# Designing a nanobody against an NlpC/P60 domain-containing protein

The target, an NlpC/P60 domain-containing protein or a portion of it: MTVAVDTISRNALRWADEHLDSTAYTTRCLAFVEDAIERANEVEIFGGDYAGESADRYGATHTADPAPPGAFVFYRSVGDIEGIRRDWGHVGLSMGDGRVIHAWDRVRVDEASALASLSPAPGWEPLSFRGWTPLSRILEGSRPATWTTDAATAAAHQQAQWLEQDRRGSAPTR

The starting nanobody, numbered sequentially rather than by an antibody scheme: QVQLVESGGGLVQAEGSLRLSCLVSGDISGPYVMGWYRQAPGKQREFVARIGPDGDTGYADSVRGRFTISKDNSKKTLYLQMGSLQPEDTAVYYCRLESFIKYWGQGTQVTVSS

Predicted starting complex, target first:
Amino acid sequence: MTVAVDTISRNALRWADEHLDSTAYTTRCLAFVEDAIERANEVEIFGGDYAGESADRYGATHTADPAPPGAFVFYRSVGDIEGIRRDWGHVGLSMGDGRVIHAWDRVRVDEASALASLSPAPGWEPLSFRGWTPLSRILEGSRPATWTTDAATAAAHQQAQWLEQDRRGSAPTR
Amino acid sequence: QVQLVESGGGLVQAEGSLRLSCLVSGDISGPYVMGWYRQAPGKQREFVARIGPDGDTGYADSVRGRFTISKDNSKKTLYLQMGSLQPEDTAVYYCRLESFIKYWGQGTQVTVSS
Repeated sequence: MTVAVDTISRNALRWADEHLDSTAYTTRCLAFVEDAIERANEVEIFGGDYAGESADRYGATHTADPAPPGAFVFYRSVGDIEGIRRDWGHVGLSMGDGRVIHAWDRVRVDEASALASLSPAPGWEPLSFRGWTPLSRILEGSRPATWTTDAATAAAHQQAQWLEQDRRGSAPTR
Repeated sequence: QVQLVESGGGLVQAEGSLRLSCLVSGDISGPYVMGWYRQAPGKQREFVARIGPDGDTGYADSVRGRFTISKDNSKKTLYLQMGSLQPEDTAVYYCRLESFIKYWGQGTQVTVSS
């Protein structure tokens, strides 16, 4: 392998940092962390259809603080989507120093323990820590992929487009 | 409930063309990305193409220059124009909509004969 796991995590965290304050990933926490790995490293990874399912598939069983850089840090996030109440989950990318970069109302950095204090959407329970999955596990079964979309450019365009939709009375749900 | 229904698959000879469609029904809050994935028998599902809400696109290297993703918001339909088809493109093609969760269609079979 010509690229070490620590190189992959550094690339992903740099990509994620370049997206700070972006609203392109609002309500898409899993997509954010997956894009950070995939776009920065030209790979495709395979998780679940939502954060909670990804936690199940990867086995988010590690709890030691801090999670290593590039780990996926999972939280329970219980609420209703399409009439189904379940732990849909929330996920962020570990920075290796006890902080997590993640897509909430915007891409932001919070202490891993502080995510439980974020105000949930109406009808949702506050986040509670579940566990984390090391990047080496995330990369199991990954495949090379080339991504030509500039995620930073797409994020900026999405933010502008979303603001237009919001002015017309459509609001995002969390 | 969000539903995705693909159509347009079929049997085609190598170097031929097909156009896939994906009809979206239901309401989706917030920004979302749509895309096409494919899965050949015995293989993992793989990324093919994606289009963001601003119309920005991305493609897997294996299809770049041969496939074009587009959408028609008035018809709530996603398209994949596939040209220069090769036997290696044989797969079930899935429409995907990525919002809070990932929604998948049931898939449409594309078979490319040599």

All structures here were modeled, so every effect on binding is a prediction rather than a measurement.

## The CDR2 edge and the CDR3 loop

The first candidate put asparagine in place of Pro53, a CDR2 residue that grazed the target's Gln158. It ranked far worse than the starting design and had no reliable binding pose. So light a contact hardly explained the loss, though proline may have helped shape the loop.

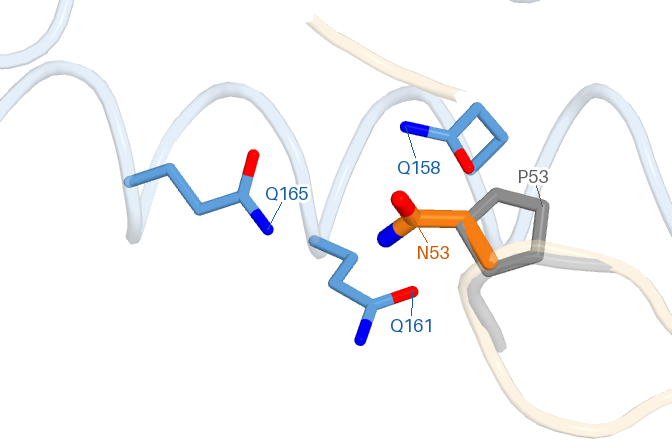
Asparagine in place of Pro53, overlaid on the starting pose near target Gln158, with the old side chain gray, the new one orange and target residues blue. Dashes in these pictures mark polar contacts in a single prediction; a bond that most other predictions lack is treated as absent in the text.

Next came serine in place of Glu98 and phenylalanine in place of Ile101, both in CDR3. Glu98 formed a salt bridge with target Arg28 and lay against Ala31, while Ile101 rested on target Tyr50 and Trp88. Predicted binding was sharply reduced, and the pose became uncertain. Either the missing charge or the bulkier ring could have been responsible.

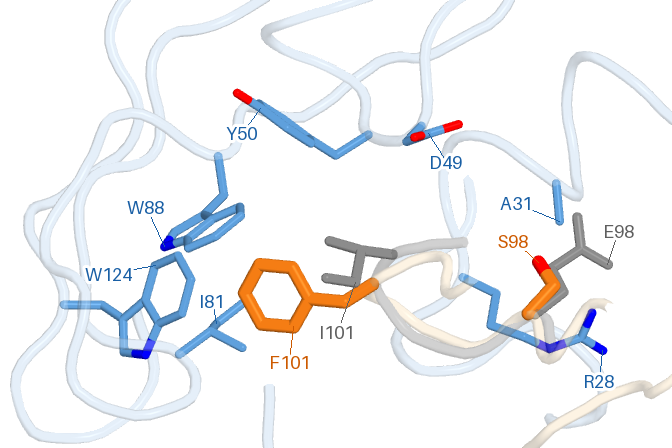
Serine at 98 and phenylalanine at 101, overlaid on the starting pose among target Arg28, Ala31, Tyr50 and Trp88.

Another candidate had glycine in place of Asp56, which leaned on target Thr149, and arginine in place of Lys102, which paired with target Glu34 and hydrogen-bonded to the backbone of Gly48 and Asp49. It ranked worse. Arginine kept those bonds and reached target Leu30, but glycine made no lasting contact, and neighboring CDR2 residues let go of target His157 and Thr149. That pattern suggested a loosened CDR2.

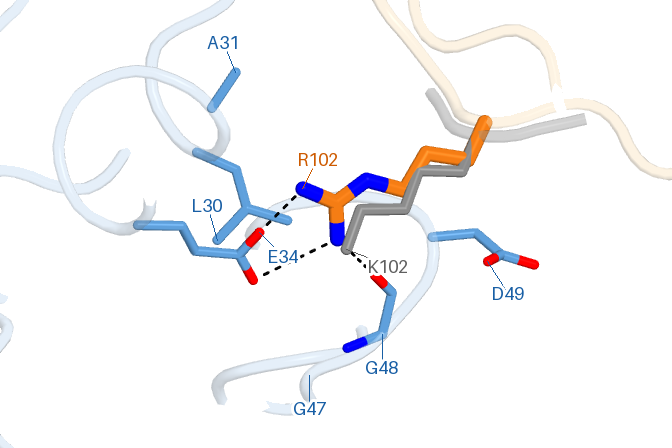
Arginine in place of Lys102, with target Leu30, Glu34, Gly48 and Asp49.

Proline in place of Ser99 was paired with serine in place of Tyr103. Ser99 only brushed target Thr27 and Arg28, whereas Tyr103 lay against target Glu82 and hydrogen-bonded to it. The pair ranked much worse, with no dependable pose. Proline may have strained CDR3, and serine was probably too short to do tyrosine's job.

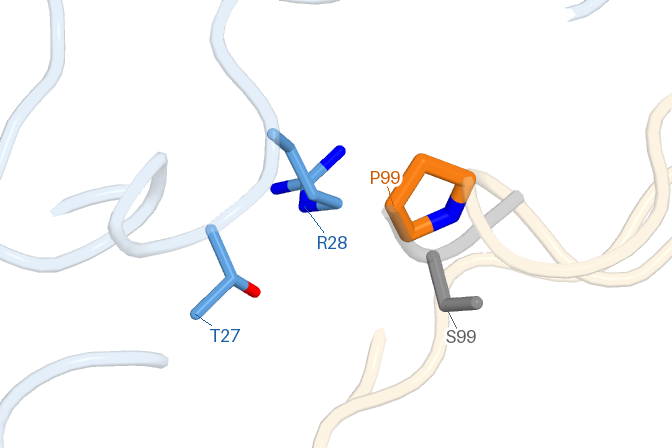
Proline in place of Ser99, overlaid on the starting pose beside target Thr27 and Arg28.

Aspartate then went in place of Tyr59, which skimmed target Thr146 and Thr148, along with leucine in place of Glu98, the partner of target Arg28. Predicted binding was greatly reduced, and the model could not place the nanobody with confidence. Losing the Arg28 salt bridge was a plausible cause, although the second change clouded the comparison.

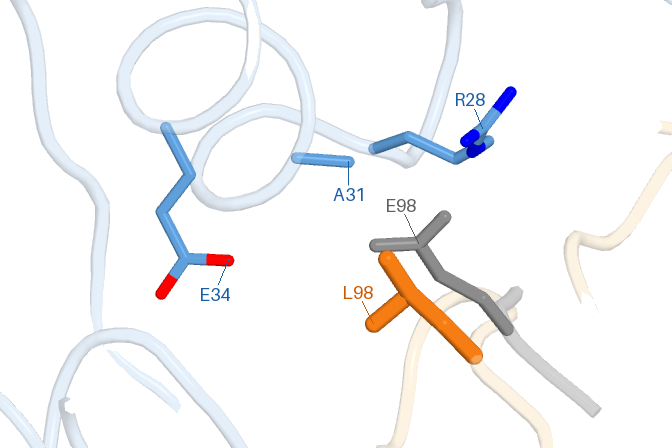
Leucine in place of Glu98, near target Arg28, Ala31 and Glu34.

## CDR1 and the middle of CDR2

Phenylalanine was tried in place of Ser29, a CDR1 residue with no consistent target contact. Predicted binding was essentially unchanged, and the starting design remained the current lead. The ring found no stable partner either, and CDR2 contacts with target His157 and Thr149 dropped away at no evident cost, so their earlier loss may not have been decisive.

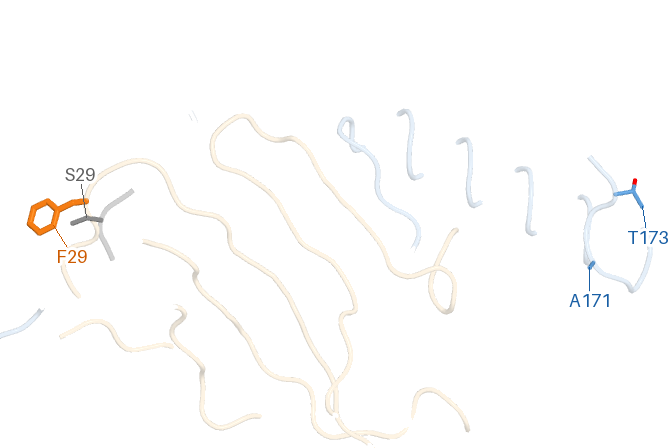
Phenylalanine in place of Ser29, with target Ala171 and Thr173.

The next candidate carried threonine in place of Pro53, at the fringe by target Gln158, and glutamate in place of Gly58, which scarcely met target Thr148 and Thr149. It ranked better and became the current lead, carrying both changes forward. Thr53 made no regular contact, but Glu58 formed a salt bridge with target Arg39, and the binder's Ile101 traded target Tyr50 for Ile81. Arg39 had started close to the binder's own Arg50, so an acid there may have eased repulsion, though neither change was tested alone.

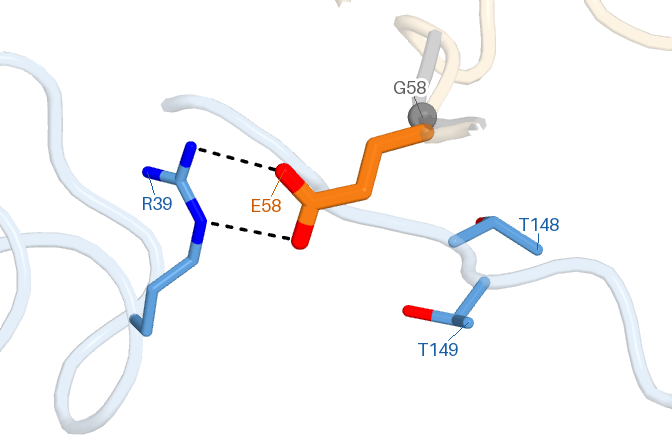
Glutamate in place of Gly58, with target Arg39, Thr148 and Thr149.

Aspartates followed, in place of Gly55, which lightly touched target Thr153, and in place of Lys102, the partner of target Glu34. Predicted binding was heavily reduced, and no trustworthy pose emerged. Reversing the charge at 102 would have set an acid beside target Glu34 and Asp49, a likely source of repulsion; losing glycine's flexibility could also have hurt.

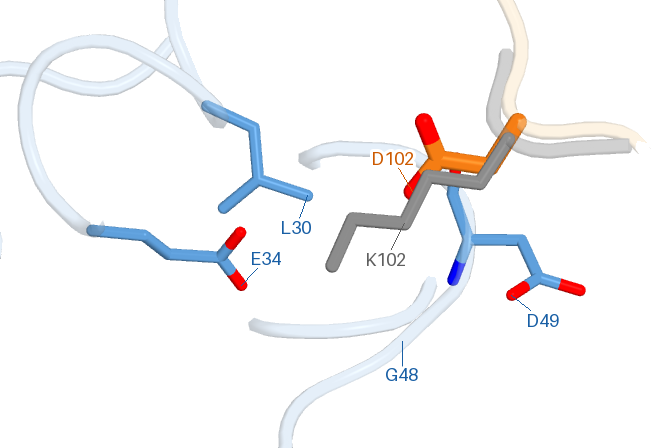
Aspartate in place of Lys102, overlaid on the lead's pose near target Glu34, Gly48 and Asp49.

Isoleucine in place of Val33, just within reach of target Arg28, came with tyrosine in place of Asp56, which now rested on target His157. This candidate ranked worse. It adopted a different pose, with Ile33 against target Thr23 and Tyr56 against target Asp21 and Arg106. The larger side chains may have fitted the original arrangement poorly.

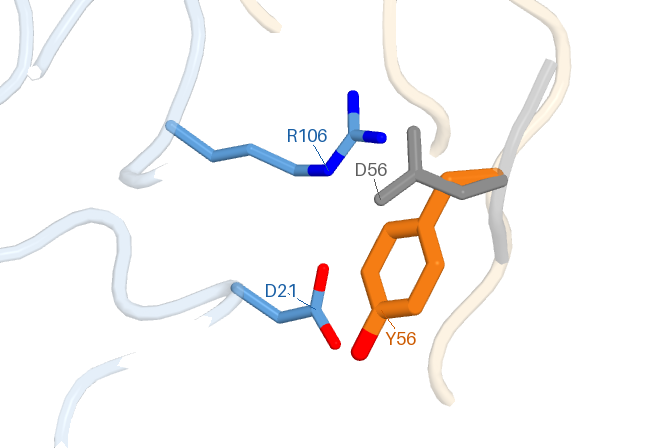
Tyrosine in place of Asp56 near target Asp21 and Arg106, with the earlier binder overlaid on the new pose.

## Target Arg39 and the CDR3 contacts

Glycine went back in place of Glu58, the partner of target Arg39, and also in place of Ser99, at the margin of target Thr27 and Arg28. The result ranked far worse than the current lead and lacked a convincing pose. The starting design had docked with Gly58, so the lost salt bridge was probably only part of the story; a floppier CDR3 may have contributed.

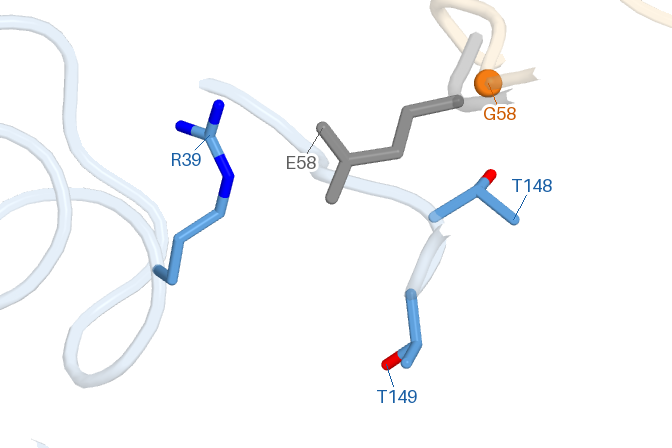
Glycine in place of Glu58, with target Arg39, Thr148 and Thr149.

Aspartate in place of Glu58 shortened the acid facing target Arg39, while tyrosine in place of Ile101 enlarged the residue lying on target Ile81 and Trp88. Predicted binding was much reduced, leaving the pose unresolved. The shorter acid might have fallen short of its partner, or the ring might have crowded the site.

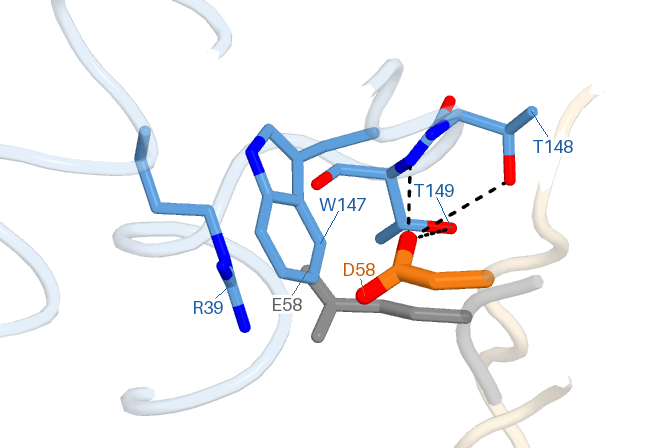
Aspartate in place of Glu58, near target Arg39, Trp147, Thr148 and Thr149.

Threonine in place of Ser99 added just a methyl group to a residue that brushed target Thr27 and Arg28. The candidate ranked worse. Its pose shifted although those faint contacts persisted, so they did not explain the result. As with proline and glycine, the effect may have been on loop shape.

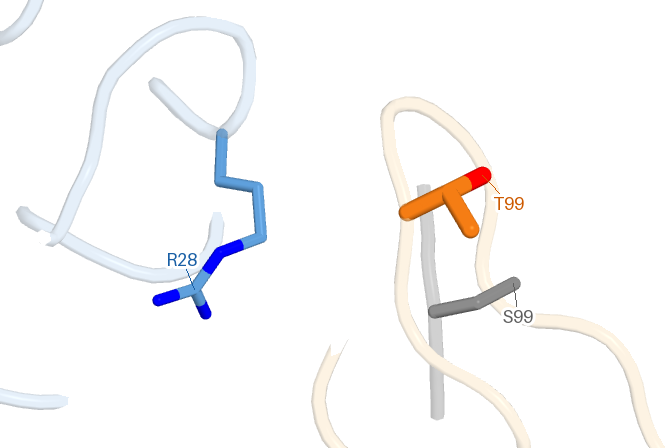
Threonine in place of Ser99, beside target Arg28.

Glutamine in place of Asp56, against target His157, accompanied phenylalanine in place of Ile101, against target Ile81 and Trp88. Predicted binding was reduced by a wide margin, with no clear pose. Every candidate with a ring at 101 had fared this way, hinting at limited room, but each had carried another change.

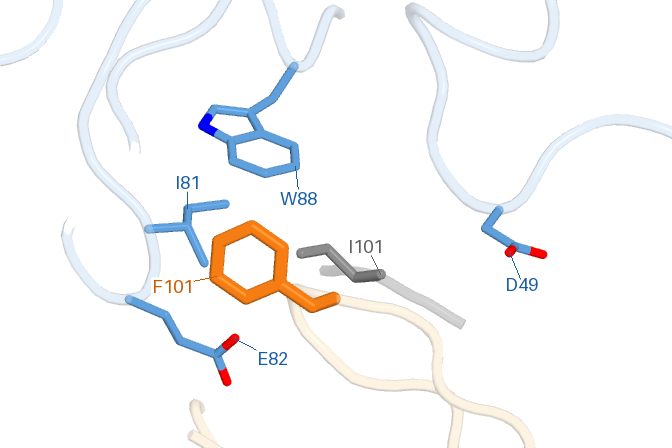
Phenylalanine in place of Ile101, overlaid on the lead's pose among target Asp49, Ile81, Glu82 and Trp88.

Serine was then tried in place of Thr53, which had no fixed partner, with lysine in place of Tyr103, which bonded to target Glu82. The combination ranked much worse and gave no credible pose. Lysine's positive charge might have suited the glutamate, but it may have been a poor substitute for the ring's flat surface.

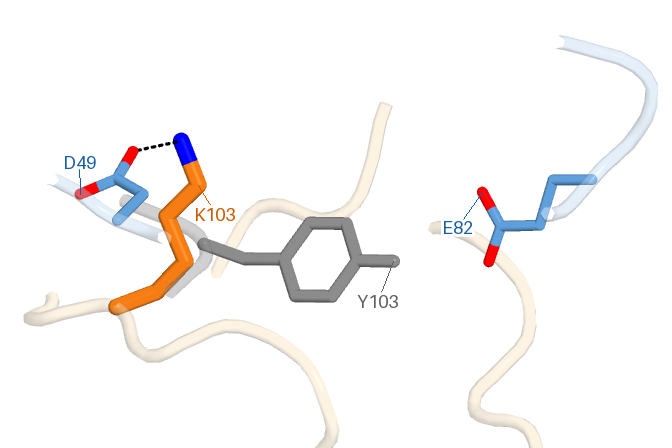
Lysine in place of Tyr103, with target Asp49 and Glu82.

## The target's loops around Asp150 and Glu82

One candidate had only serine in place of Tyr59, whose backbone hydrogen-bonded to that of target Thr148. Predicted binding was improved, making this the current lead. The pose shifted, and Ser59 bonded to target Asp150 through both side chain and backbone. The binder's Thr57 also gained a hydrogen bond to Asp150, and its Asp61 one to target Thr146. A small, uncharged hydroxyl probably let CDR2 settle against this acidic spot, which the earlier aspartate could have repelled.

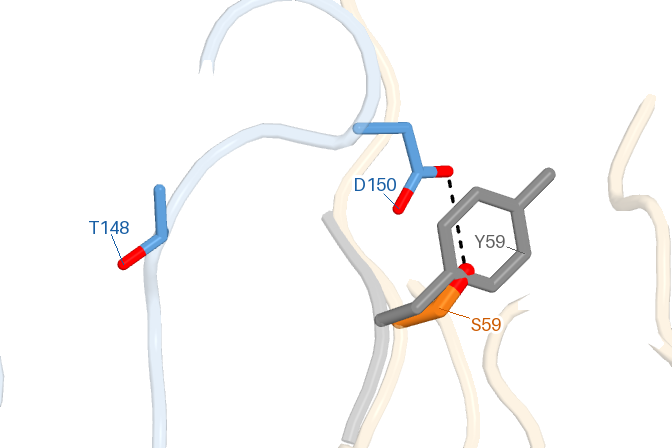
Serine in place of Tyr59, with target Thr148 and Asp150.

In CDR3, leucine went in place of Phe100, which lay against target Thr27 and Ile81, and aspartate in place of Tyr103, beside target Glu82. This ranked far worse, without a well-defined pose. Aspartate would have brought like charges together, and leucine may have lacked the reach of the residue it replaced.

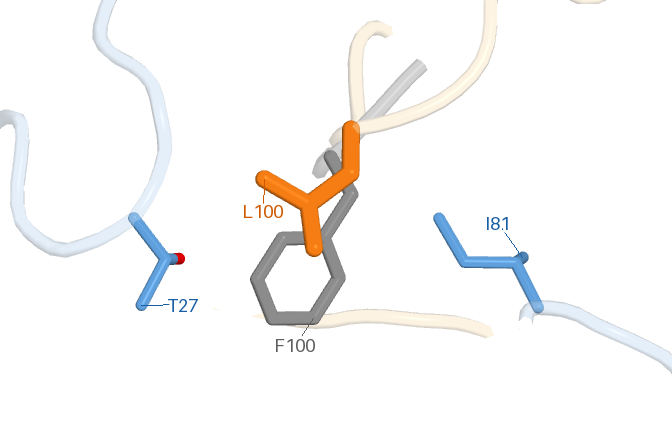
Leucine in place of Phe100, overlaid on the lead's pose near target Thr27 and Ile81.

Methionine in place of Asp56, by now without a steady partner, was combined with arginine in place of Phe100, still against target Thr27 and Ile81. The candidate ranked better, and both changes passed into the current lead. Met56 nestled against target Thr149 and His157. Arg100 lay along target Ile81 and Trp124 and hydrogen-bonded to Ser77 and the backbone of Gly89, while the binder's Ser59 moved its backbone bond from target Asp150 to Thr148. Both long, flexible side chains appeared to suit their sites, so neither could take sole credit.

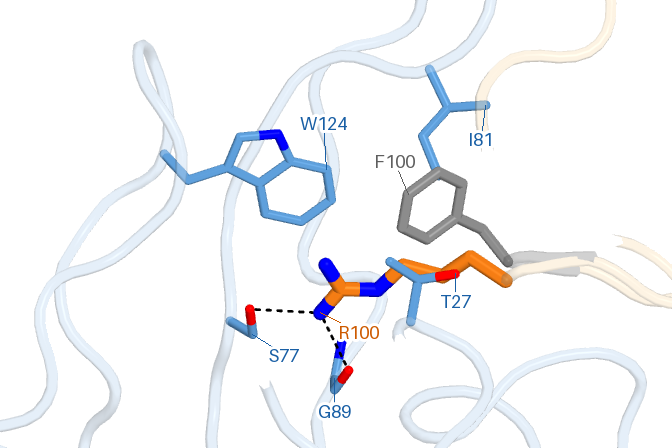
Arginine in place of Phe100, with target Ser77, Ile81, Gly89 and Trp124.

Leucine in place of Tyr103 altered only the residue that lay on and hydrogen-bonded to target Glu82. Predicted binding was severely reduced, and the pose was no longer reliable. This isolated change suggested that hydrophobic bulk could not replace tyrosine's ring and hydroxyl, consistent with the serine, lysine and aspartate candidates.

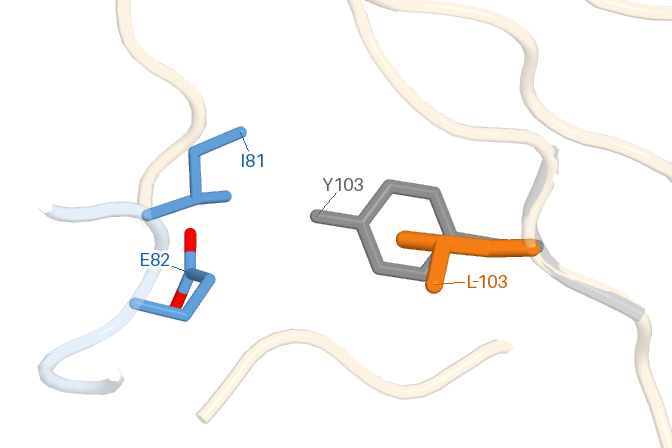
Leucine in place of Tyr103, near target Ile81 and Glu82.

## The whole interface

The best design carried Thr53, Met56, Glu58, Ser59 and Arg100. It ranked far better than the start, with a confidently predicted interface.

Its sequence: QVQLVESGGGLVQAEGSLRLSCLVSGDISGPYVMGWYRQAPGKQREFVARIGTDGMTESADSVRGRFTISKDNSKKTLYLQMGSLQPEDTAVYYCRLESRIKYWGQGTQVTVSS

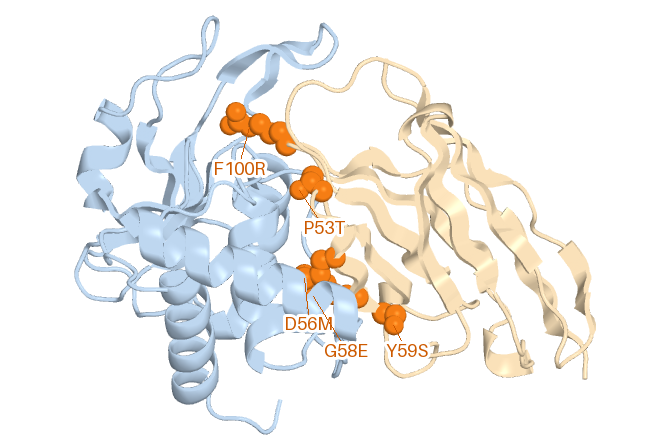
The final complex, with the target pale blue, the binder pale orange and side chains that differ from the start as orange spheres.

In CDR3, the predictions favored matched charges and specific shapes: glutamate at 98 for target Arg28, lysine at 102 for target Glu34, and tyrosine at 103 for target Glu82. They also favored serine at 99, a compact hydrophobic residue at 101 against target Ile81 and Trp88, and arginine at 100, which could both pack and hydrogen-bond.

In CDR2, they favored glutamate at 58 facing target Arg39, a small polar residue at 59 beside the target's Thr148 loop, and a flexible hydrophobic side chain at 56. The gains at 56, 58 and 100 all came in paired changes. Untested framework contacts completed the interface, including binder Glu46 with target Arg143, binder Phe47 with target Trp147, and binder Trp104 with target Asp49.

The predictions argued most directly against replacing Tyr103 or Ser99. More tentatively, they disfavored rings at 101, losing the acid at 98, and acids at 102 or 103, where the target was already negatively charged.